# A minibinder against a MarR family transcriptional regulator

Target, a MarR family transcriptional regulator: MSGDDSQQARWLDDREKHVWLTLREFIWGFPAALDRQAQRDSALSIAEYSVLAALSEAQEHRMRAGDLASELGWQRSRLSHLVGRMEAKGLVERAISCDDGRGQDVALTDAGWSAIRAAAPGHVTFVREAVFDPLTPAEQDALESALTRIRTRIADDGLWAASKAPESCPPDVDPECETGG

Starting binder, 74 residues: SAAVDEIERRLDEVRQAAHGDPRELWRKLQELKSIIEALLAEYEAQGLILSEDFARLESAYDSAKMMMSFLMVP

Backbone model:
């Protein structure tokens, strides 16, 4: 083995395997835990919570559907189905985009705003109790450092997806959309 | 529905076996992905894309894809 190891993949040893499997287990299970918490405490799925949270932070509580899908990391068709269900519940509404008249904006309704305000405290409490309370401050610092170093190394290879910031206004604004809808 | 409940249960079983044999886990996830695709198509054909079961199937599909990305690709 020794003479040729530099030309072969270096496989994970037992300790590295355990660290990797621990990370994988967390990534597989944590989103499910978030969804269970959201449903228990607010009757929202985590997907619904995420849409409402994103819209609540957006200018005028609205986003272009494409920007919303991109921010959530979802395909457009999945977002469209979710928005349709949320619209049926009165949580959001669709509008023709003022920017080009072809896309759709998704906007928070008053009921959607009330729902996210009611849900956010429980979500924050869960994150505090599940992620931060079990860790010492030193462990929290180490976690942040480790994840940042890993992300940076992946980004150095060009493999970390760049998130585009949502634009409040496109470069070419359609005056017809702005003036009359 | 009982079919969607079973899919979610099987996904949870895979999550709990995250330290298991990656080829076996891949096979299980691939099977689930195929079953979910068929059900999504069936629900869409019946005009049920706004149903809660369809939402659960979409979520399960994305979970299966994400989980497979952590395993060895055949």

The site is largely helical. One patch of the target presents Trp20, Arg24, Glu25 and Trp28, with Arg36 further along; another presents Arg78, His81 and Arg85. All structures and binding outcomes here are computed predictions, not measurements.

Each mutant is compared with the baseline, the best binder so far, and its mutations are dropped unless it becomes the new baseline. They come in pairs, so neither can be judged alone.

## The first loop and third helix

Problem: In the binder's first loop, His19 touches target Leu21 and hydrogen-bonds to Glu25. The binder's third-helix Phe70 lies against target Trp20, Arg24, Ile27 and Trp28. What follows from histidine 19 to arginine and phenylalanine 70 to methionine?

Solution: The mutant is predicted to bind more tightly and becomes the baseline. Arg19 forms a salt bridge with target Glu25 and hydrogen bonds to His18 and Thr22, while Met70 gives up only Trp28. Arginine's reach and charge probably help.

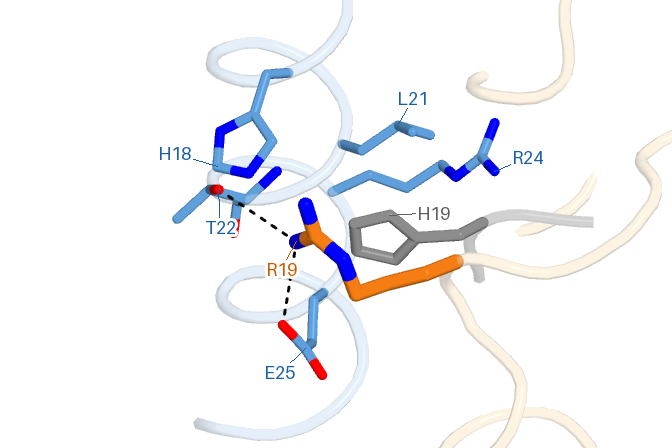
Histidine 19 to arginine beside target His18, Thr22 and Glu25, with the old side chain gray, the new orange and target residues blue. Dashes in these pictures mark polar contacts in a single prediction; the text follows the consensus of the predictions, so the two can differ.

Problem: Binder Arg19 now holds that network, and second-helix Leu25 rests on target Trp28. What about arginine 19 to glutamine with leucine 25 to isoleucine?

Solution: Predicted binding is far weaker. Ile25 still meets target Trp28, but Gln19 touches only Leu21, suggesting that the lost charge and hydrogen bonds matter.

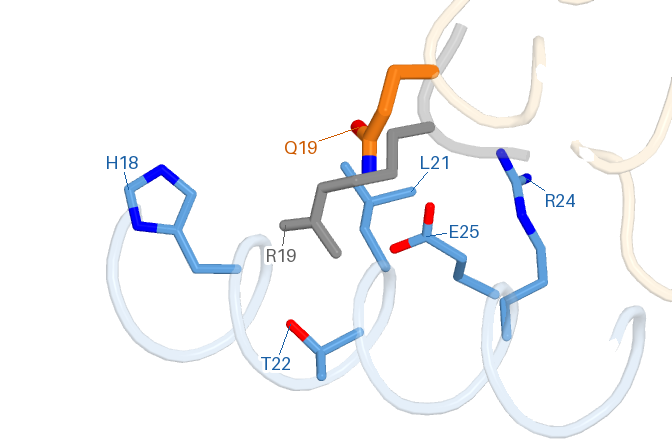
Arginine 19 to glutamine, with target Leu21 and Glu25.

Problem: The binder's loop residue Ala18 touches target Glu25 and Trp28, and its backbone bonds to Arg24. Its third-helix Glu58 touches target Arg78 and hydrogen-bonds to His81. How do alanine 18 to valine and glutamate 58 to leucine fare?

Solution: This mutant is expected to bind far more weakly. Val18 keeps alanine's contacts, but binder Arg19 packs less against target Glu25, perhaps through crowding. Leu58 touches target His81, but its side chain cannot hydrogen-bond.

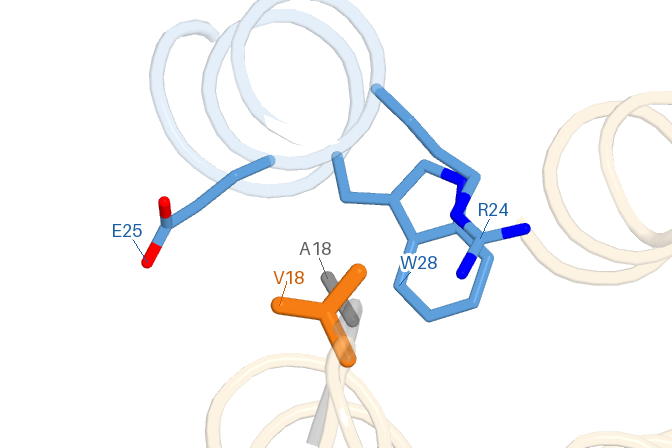
Alanine 18 to valine among target Arg24, Glu25 and Trp28.

Problem: Binder Glu58 reaches target His81, and third-helix Met67 lies on target Trp28. What do glutamate 58 to aspartate and methionine 67 to lysine do?

Solution: The prediction is weaker binding. Asp58 only grazes target Arg78 and His81, apparently too short despite its matching charge. Lys67 stays on target Trp28, bringing a charge to a hydrophobic contact.

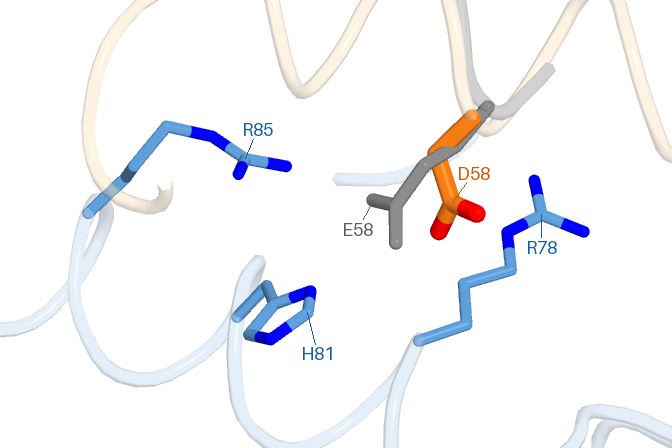
Glutamate 58 to aspartate near target Arg78 and His81.

Problem: Binder Ala55 sits against target Arg85, one turn from the Glu58 that bonds to target His81. What comes of alanine 55 to lysine with glutamate 58 to arginine?

Solution: Modelled binding is far weaker, and the binder cannot be placed reliably. With no contacts to read, repulsion from the target's arginines is a plausible guess.

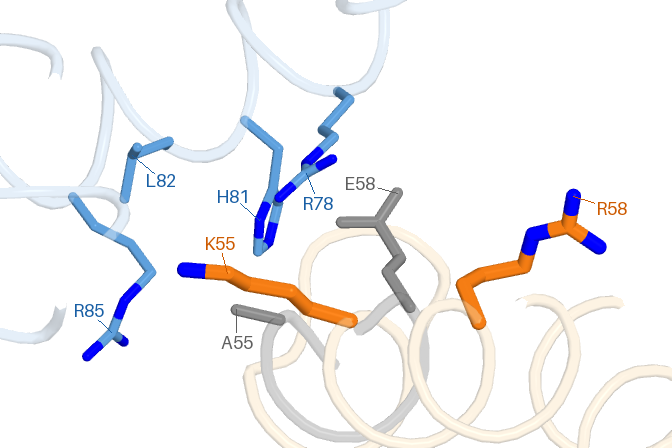
Alanine 55 to lysine and glutamate 58 to arginine, with target Arg78, His81 and Arg85.

Problem: The binder's first-helix Asp12 pairs with target Arg36, while Glu58 meets target Arg78 and His81. What about aspartate 12 to asparagine and glutamate 58 to lysine?

Solution: The binder is predicted to hold far more weakly. Neither new residue keeps a lasting contact, probably because these basic surfaces prefer acidic partners.

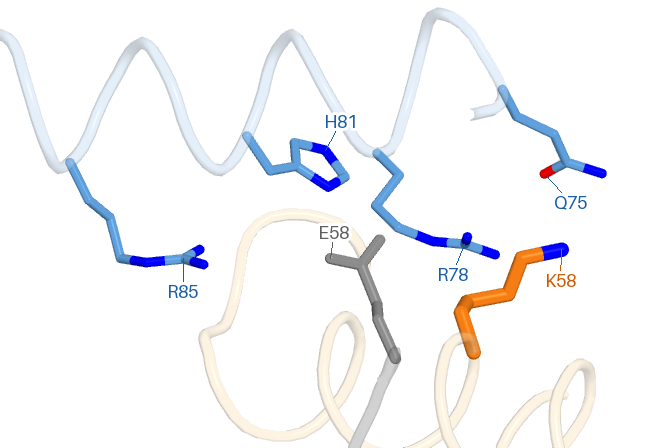
Glutamate 58 to lysine, with target Arg78, His81 and Arg85.

## Around target Arg24 and Trp28

Problem: Binder Ala18 nestles by target Arg24, Glu25 and Trp28, and loop residue Gly20 just brushes Arg24. What happens with alanine 18 to threonine and glycine 20 to glutamate?

Solution: Weaker binding is predicted. Thr18 hydrogen-bonds to target Glu25 but leaves Trp28, Glu20 finds no stable partner, and binder Arg19 loses packing. The loop may need small residues here.

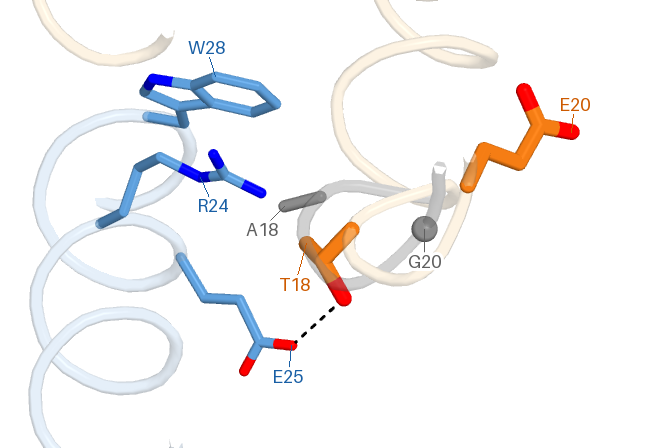
Alanine 18 to threonine and glycine 20 to glutamate, by target Arg24, Glu25 and Trp28.

Problem: In the binder's second helix, Pro22 has no lasting contact and Leu25 touches target Trp28. How do proline 22 to aspartate and leucine 25 to glutamine fare?

Solution: This mutant is predicted to bind more tightly and is the new baseline. Asp22 makes a salt bridge with target Arg24, and Gln25 stays on Trp28. Binder Arg19, Gly20 and Met70 gain hydrogen bonds involving backbone atoms. The new charge pair may settle the region.

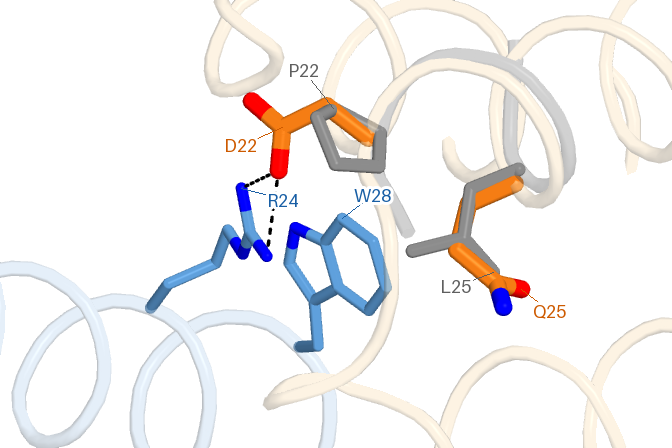
Proline 22 to aspartate and leucine 25 to glutamine, with target Arg24 and Trp28.

Problem: Binder Met67 covers target Trp28, and Met70 fits against target Trp20, Arg24 and Ile27. What follows from methionine 67 to asparagine with methionine 70 to tryptophan?

Solution: Computed binding is far weaker. Asn67 still touches target Trp28, and Trp70 adds Leu23 and Trp28 but loses a backbone bond to Arg24. Tryptophan may be too bulky, or asparagine too polar.

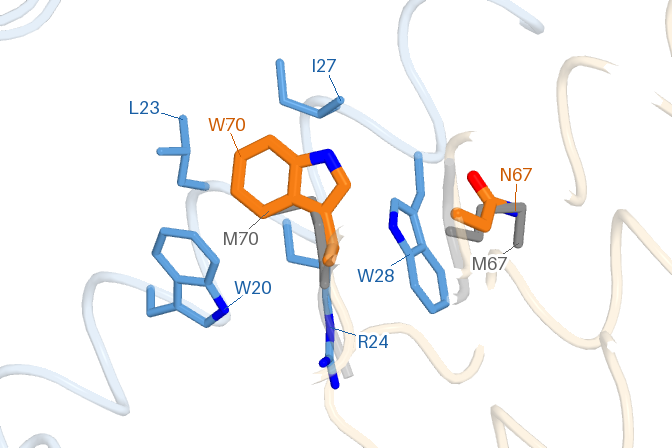
Methionine 67 to asparagine and methionine 70 to tryptophan, by target Trp20, Arg24 and Trp28.

## The tail and the basic patch

Problem: In the binder's tail, Met72 touches target Leu12 and Trp20, while Pro74 has no regular partner. What do methionine 72 to isoleucine and proline 74 to arginine do?

Solution: Predicted binding is about the same, so the baseline stands. Ile72 keeps both contacts, and both new residues reach target Trp11. This peripheral packing seems to add little.

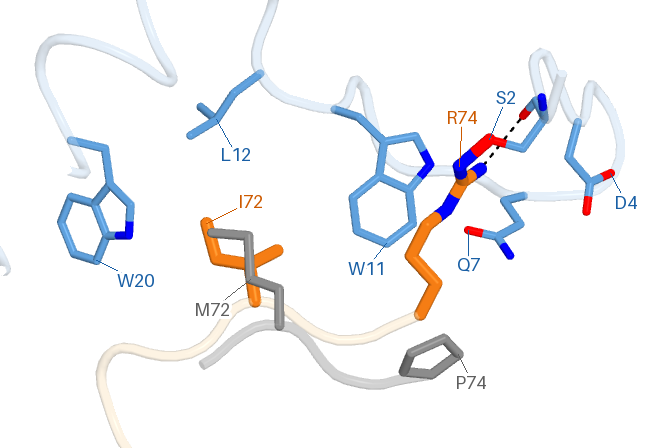
Methionine 72 to isoleucine and proline 74 to arginine, near target Trp11, Leu12 and Trp20.

Problem: The binder's first-helix Ala17 makes no lasting contact, and its third-helix Ser59 skims target Arg78. What about alanine 17 to asparagine with serine 59 to aspartate?

Solution: The prediction hardly moves, and neither mutation is kept. Asn17 remains unengaged, while Asp59 forms a salt bridge with target Arg78. That may be redundant, since binder Asp62 already pairs with this arginine.

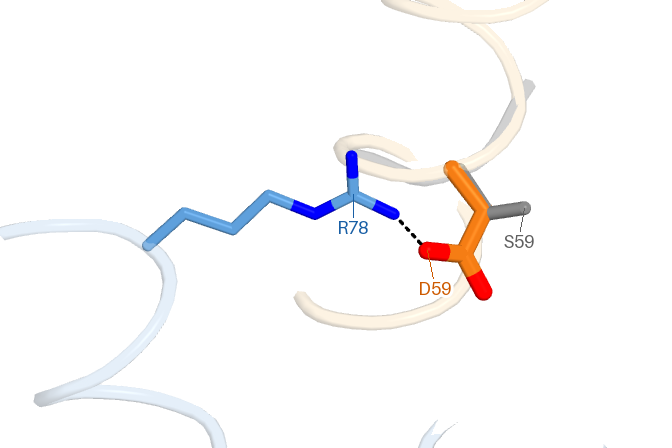
Serine 59 to aspartate beside target Arg78.

Problem: Leu50, in the binder's second loop, lies on target Gly84 and Arg85, and Met67 on target Trp28. What comes of leucine 50 to histidine and methionine 67 to valine?

Solution: Far weaker binding is expected. His50 scarcely reaches target Arg85. Val67 still meets target Trp28, but binder Val14 no longer does. Poorer hydrophobic packing at both patches could be responsible.

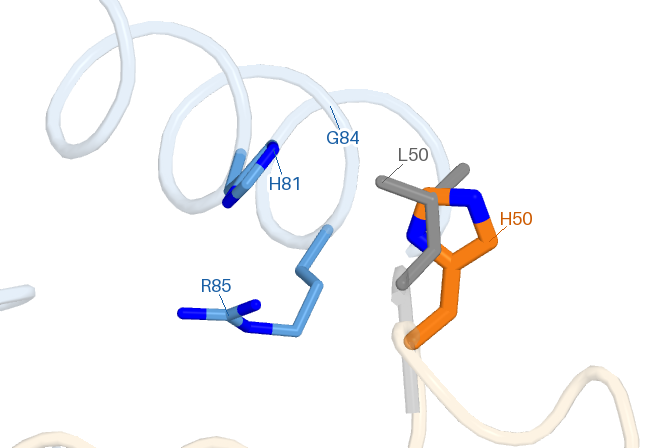
Leucine 50 to histidine, with target Gly84 and Arg85.

Problem: Binder Glu58 hydrogen-bonds to target His81, and Met67 contacts target Trp28. How do glutamate 58 to leucine and methionine 67 to arginine fare?

Solution: The mutant is predicted to bind far more weakly, with no dependable arrangement of the complex. Contacts cannot explain this, though every mutant altering either position has lost ground.

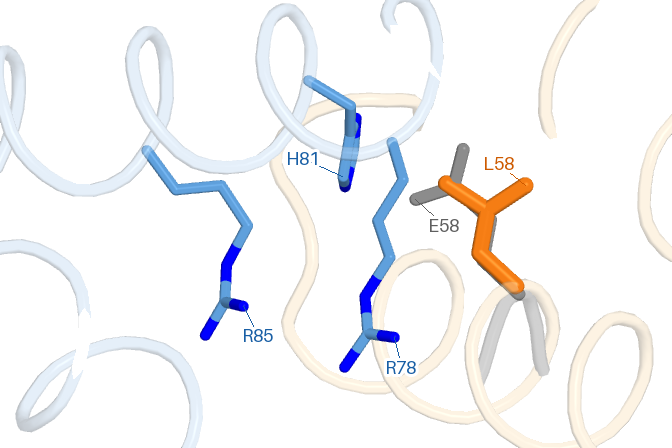
Glutamate 58 to leucine, with target Arg78, His81 and Arg85.

## The loops and first helix

Problem: Binder Arg19 bonds to target His18, Leu21, Thr22 and Glu25, while Leu50 covers target Gly84 and Arg85. What happens with arginine 19 to methionine and leucine 50 to arginine?

Solution: Modelled binding is weaker. Met19 keeps the packing but none of the polar bonds. Arg50 hydrogen-bonds to the backbone of target Gly84 but approaches Arg94, where like charges probably repel.

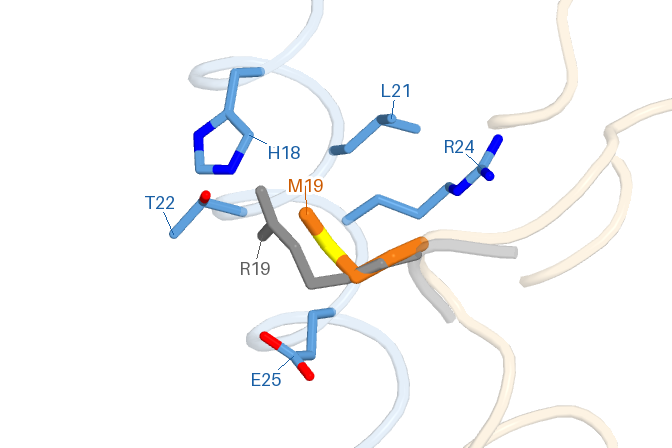
Arginine 19 to methionine among target His18, Leu21 and Glu25.

Problem: Binder Arg19 pairs with target Glu25, and Glu58 with target His81. What about arginine 19 to glycine and glutamate 58 to serine?

Solution: Predicted binding weakens greatly. Neither replacement holds a contact, and binder Gly20 loses its bond to target Arg24. Both positions seem to need long polar side chains.

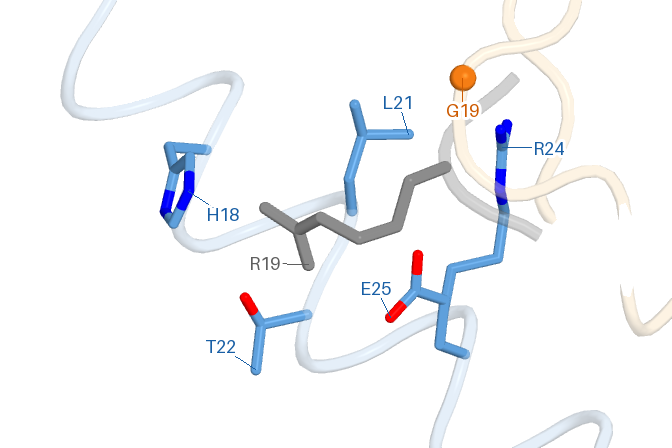
Arginine 19 to glycine, with target His18, Thr22 and Glu25.

Problem: Binder Asp12 pairs with target Arg36, and Ala18 touches target Arg24, Glu25 and Trp28. What do aspartate 12 to glutamine and alanine 18 to leucine do?

Solution: This binder is expected to attach far more weakly. Gln12 only brushes target Arg36. Leu18 retains alanine's contacts, but binder Arg19 loses three hydrogen bonding partners, again suggesting crowding.

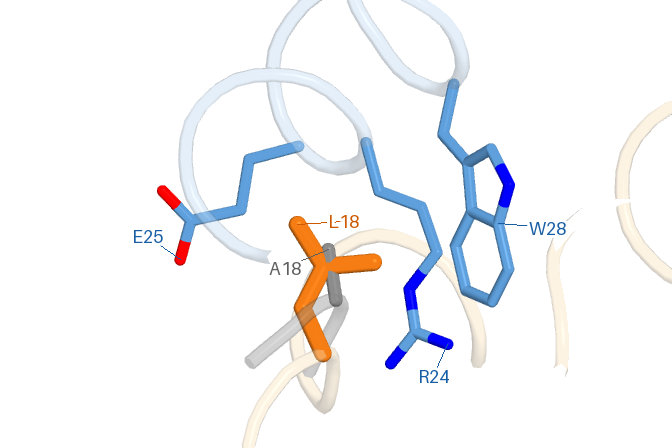
Alanine 18 to leucine by target Arg24, Glu25 and Trp28.

Problem: Binder Ala18 lies against target Glu25 and Trp28, and Ala55 against target Arg85. What follows from alanine 18 to glutamate with alanine 55 to serine?

Solution: Weaker binding is the prediction. Glu18 has no lasting contact, perhaps too large and repelled by target Glu25, and Ser55 only skims target Leu82 and Arg85.

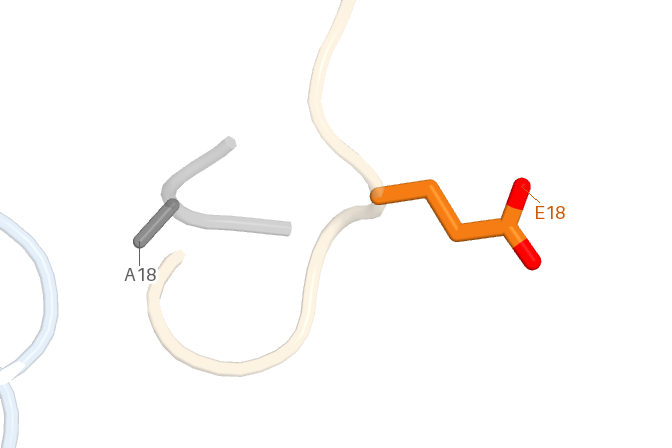
Alanine 18 to glutamate, with the old binder overlaid on the new pose and no target residue near enough to draw.

Problem: The binder's first-helix Arg15 touches target Trp28 and Ala32 and bonds to the Trp28 backbone, though it sits near positive Arg36. Binder Asp22 pairs with target Arg24. How do arginine 15 to phenylalanine and aspartate 22 to glutamine fare?

Solution: Computed binding is far weaker. Phe15 touches target Trp28 and Gly29 without the backbone bond, and Gln22 offers target Arg24 only a hydrogen bond. Binder Asp12 also loses its salt bridge. These polar losses probably outweigh the aromatic packing.

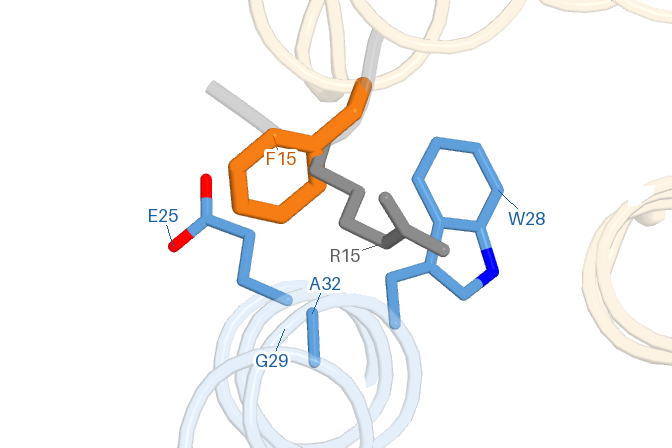
Arginine 15 to phenylalanine, with target Trp28, Gly29 and Ala32.

## What the target wants

The best design carries histidine 19 to arginine, proline 22 to aspartate, leucine 25 to glutamine and phenylalanine 70 to methionine. It has a confidently modelled interface and is predicted to bind far more tightly than the starting binder.

Final binder: SAAVDEIERRLDEVRQAARGDDREQWRKLQELKSIIEALLAEYEAQGLILSEDFARLESAYDSAKMMMSMLMVP

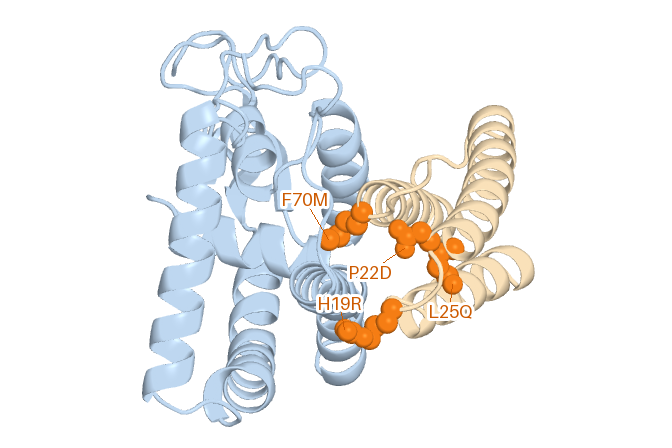
The final complex, with the target pale blue, the binder pale orange and the side chains that differ from the start as orange spheres.

Allowing for the paired mutations, the predictions favor well-placed polar partners. Binder Arg19 suits target Glu25 and its neighbors, and binder Arg15 reaches the target's Trp28 backbone. Binder Asp12, Asp22 and Asp62 pair with target Arg36, Arg24 and Arg78, respectively, while binder Glu58 has the length to reach target His81.

For packing, they favor binder Met67 on target Trp28, Met70 by target Trp20 and Ile27, and Leu50 over target Gly84 and Arg85, with small alanines at binder positions 18 and 55. They disfavor bulk at binder position 18, positive charge facing the target's Arg78 and Arg85 patch, and extra contacts gained at the cost of existing hydrogen bonds.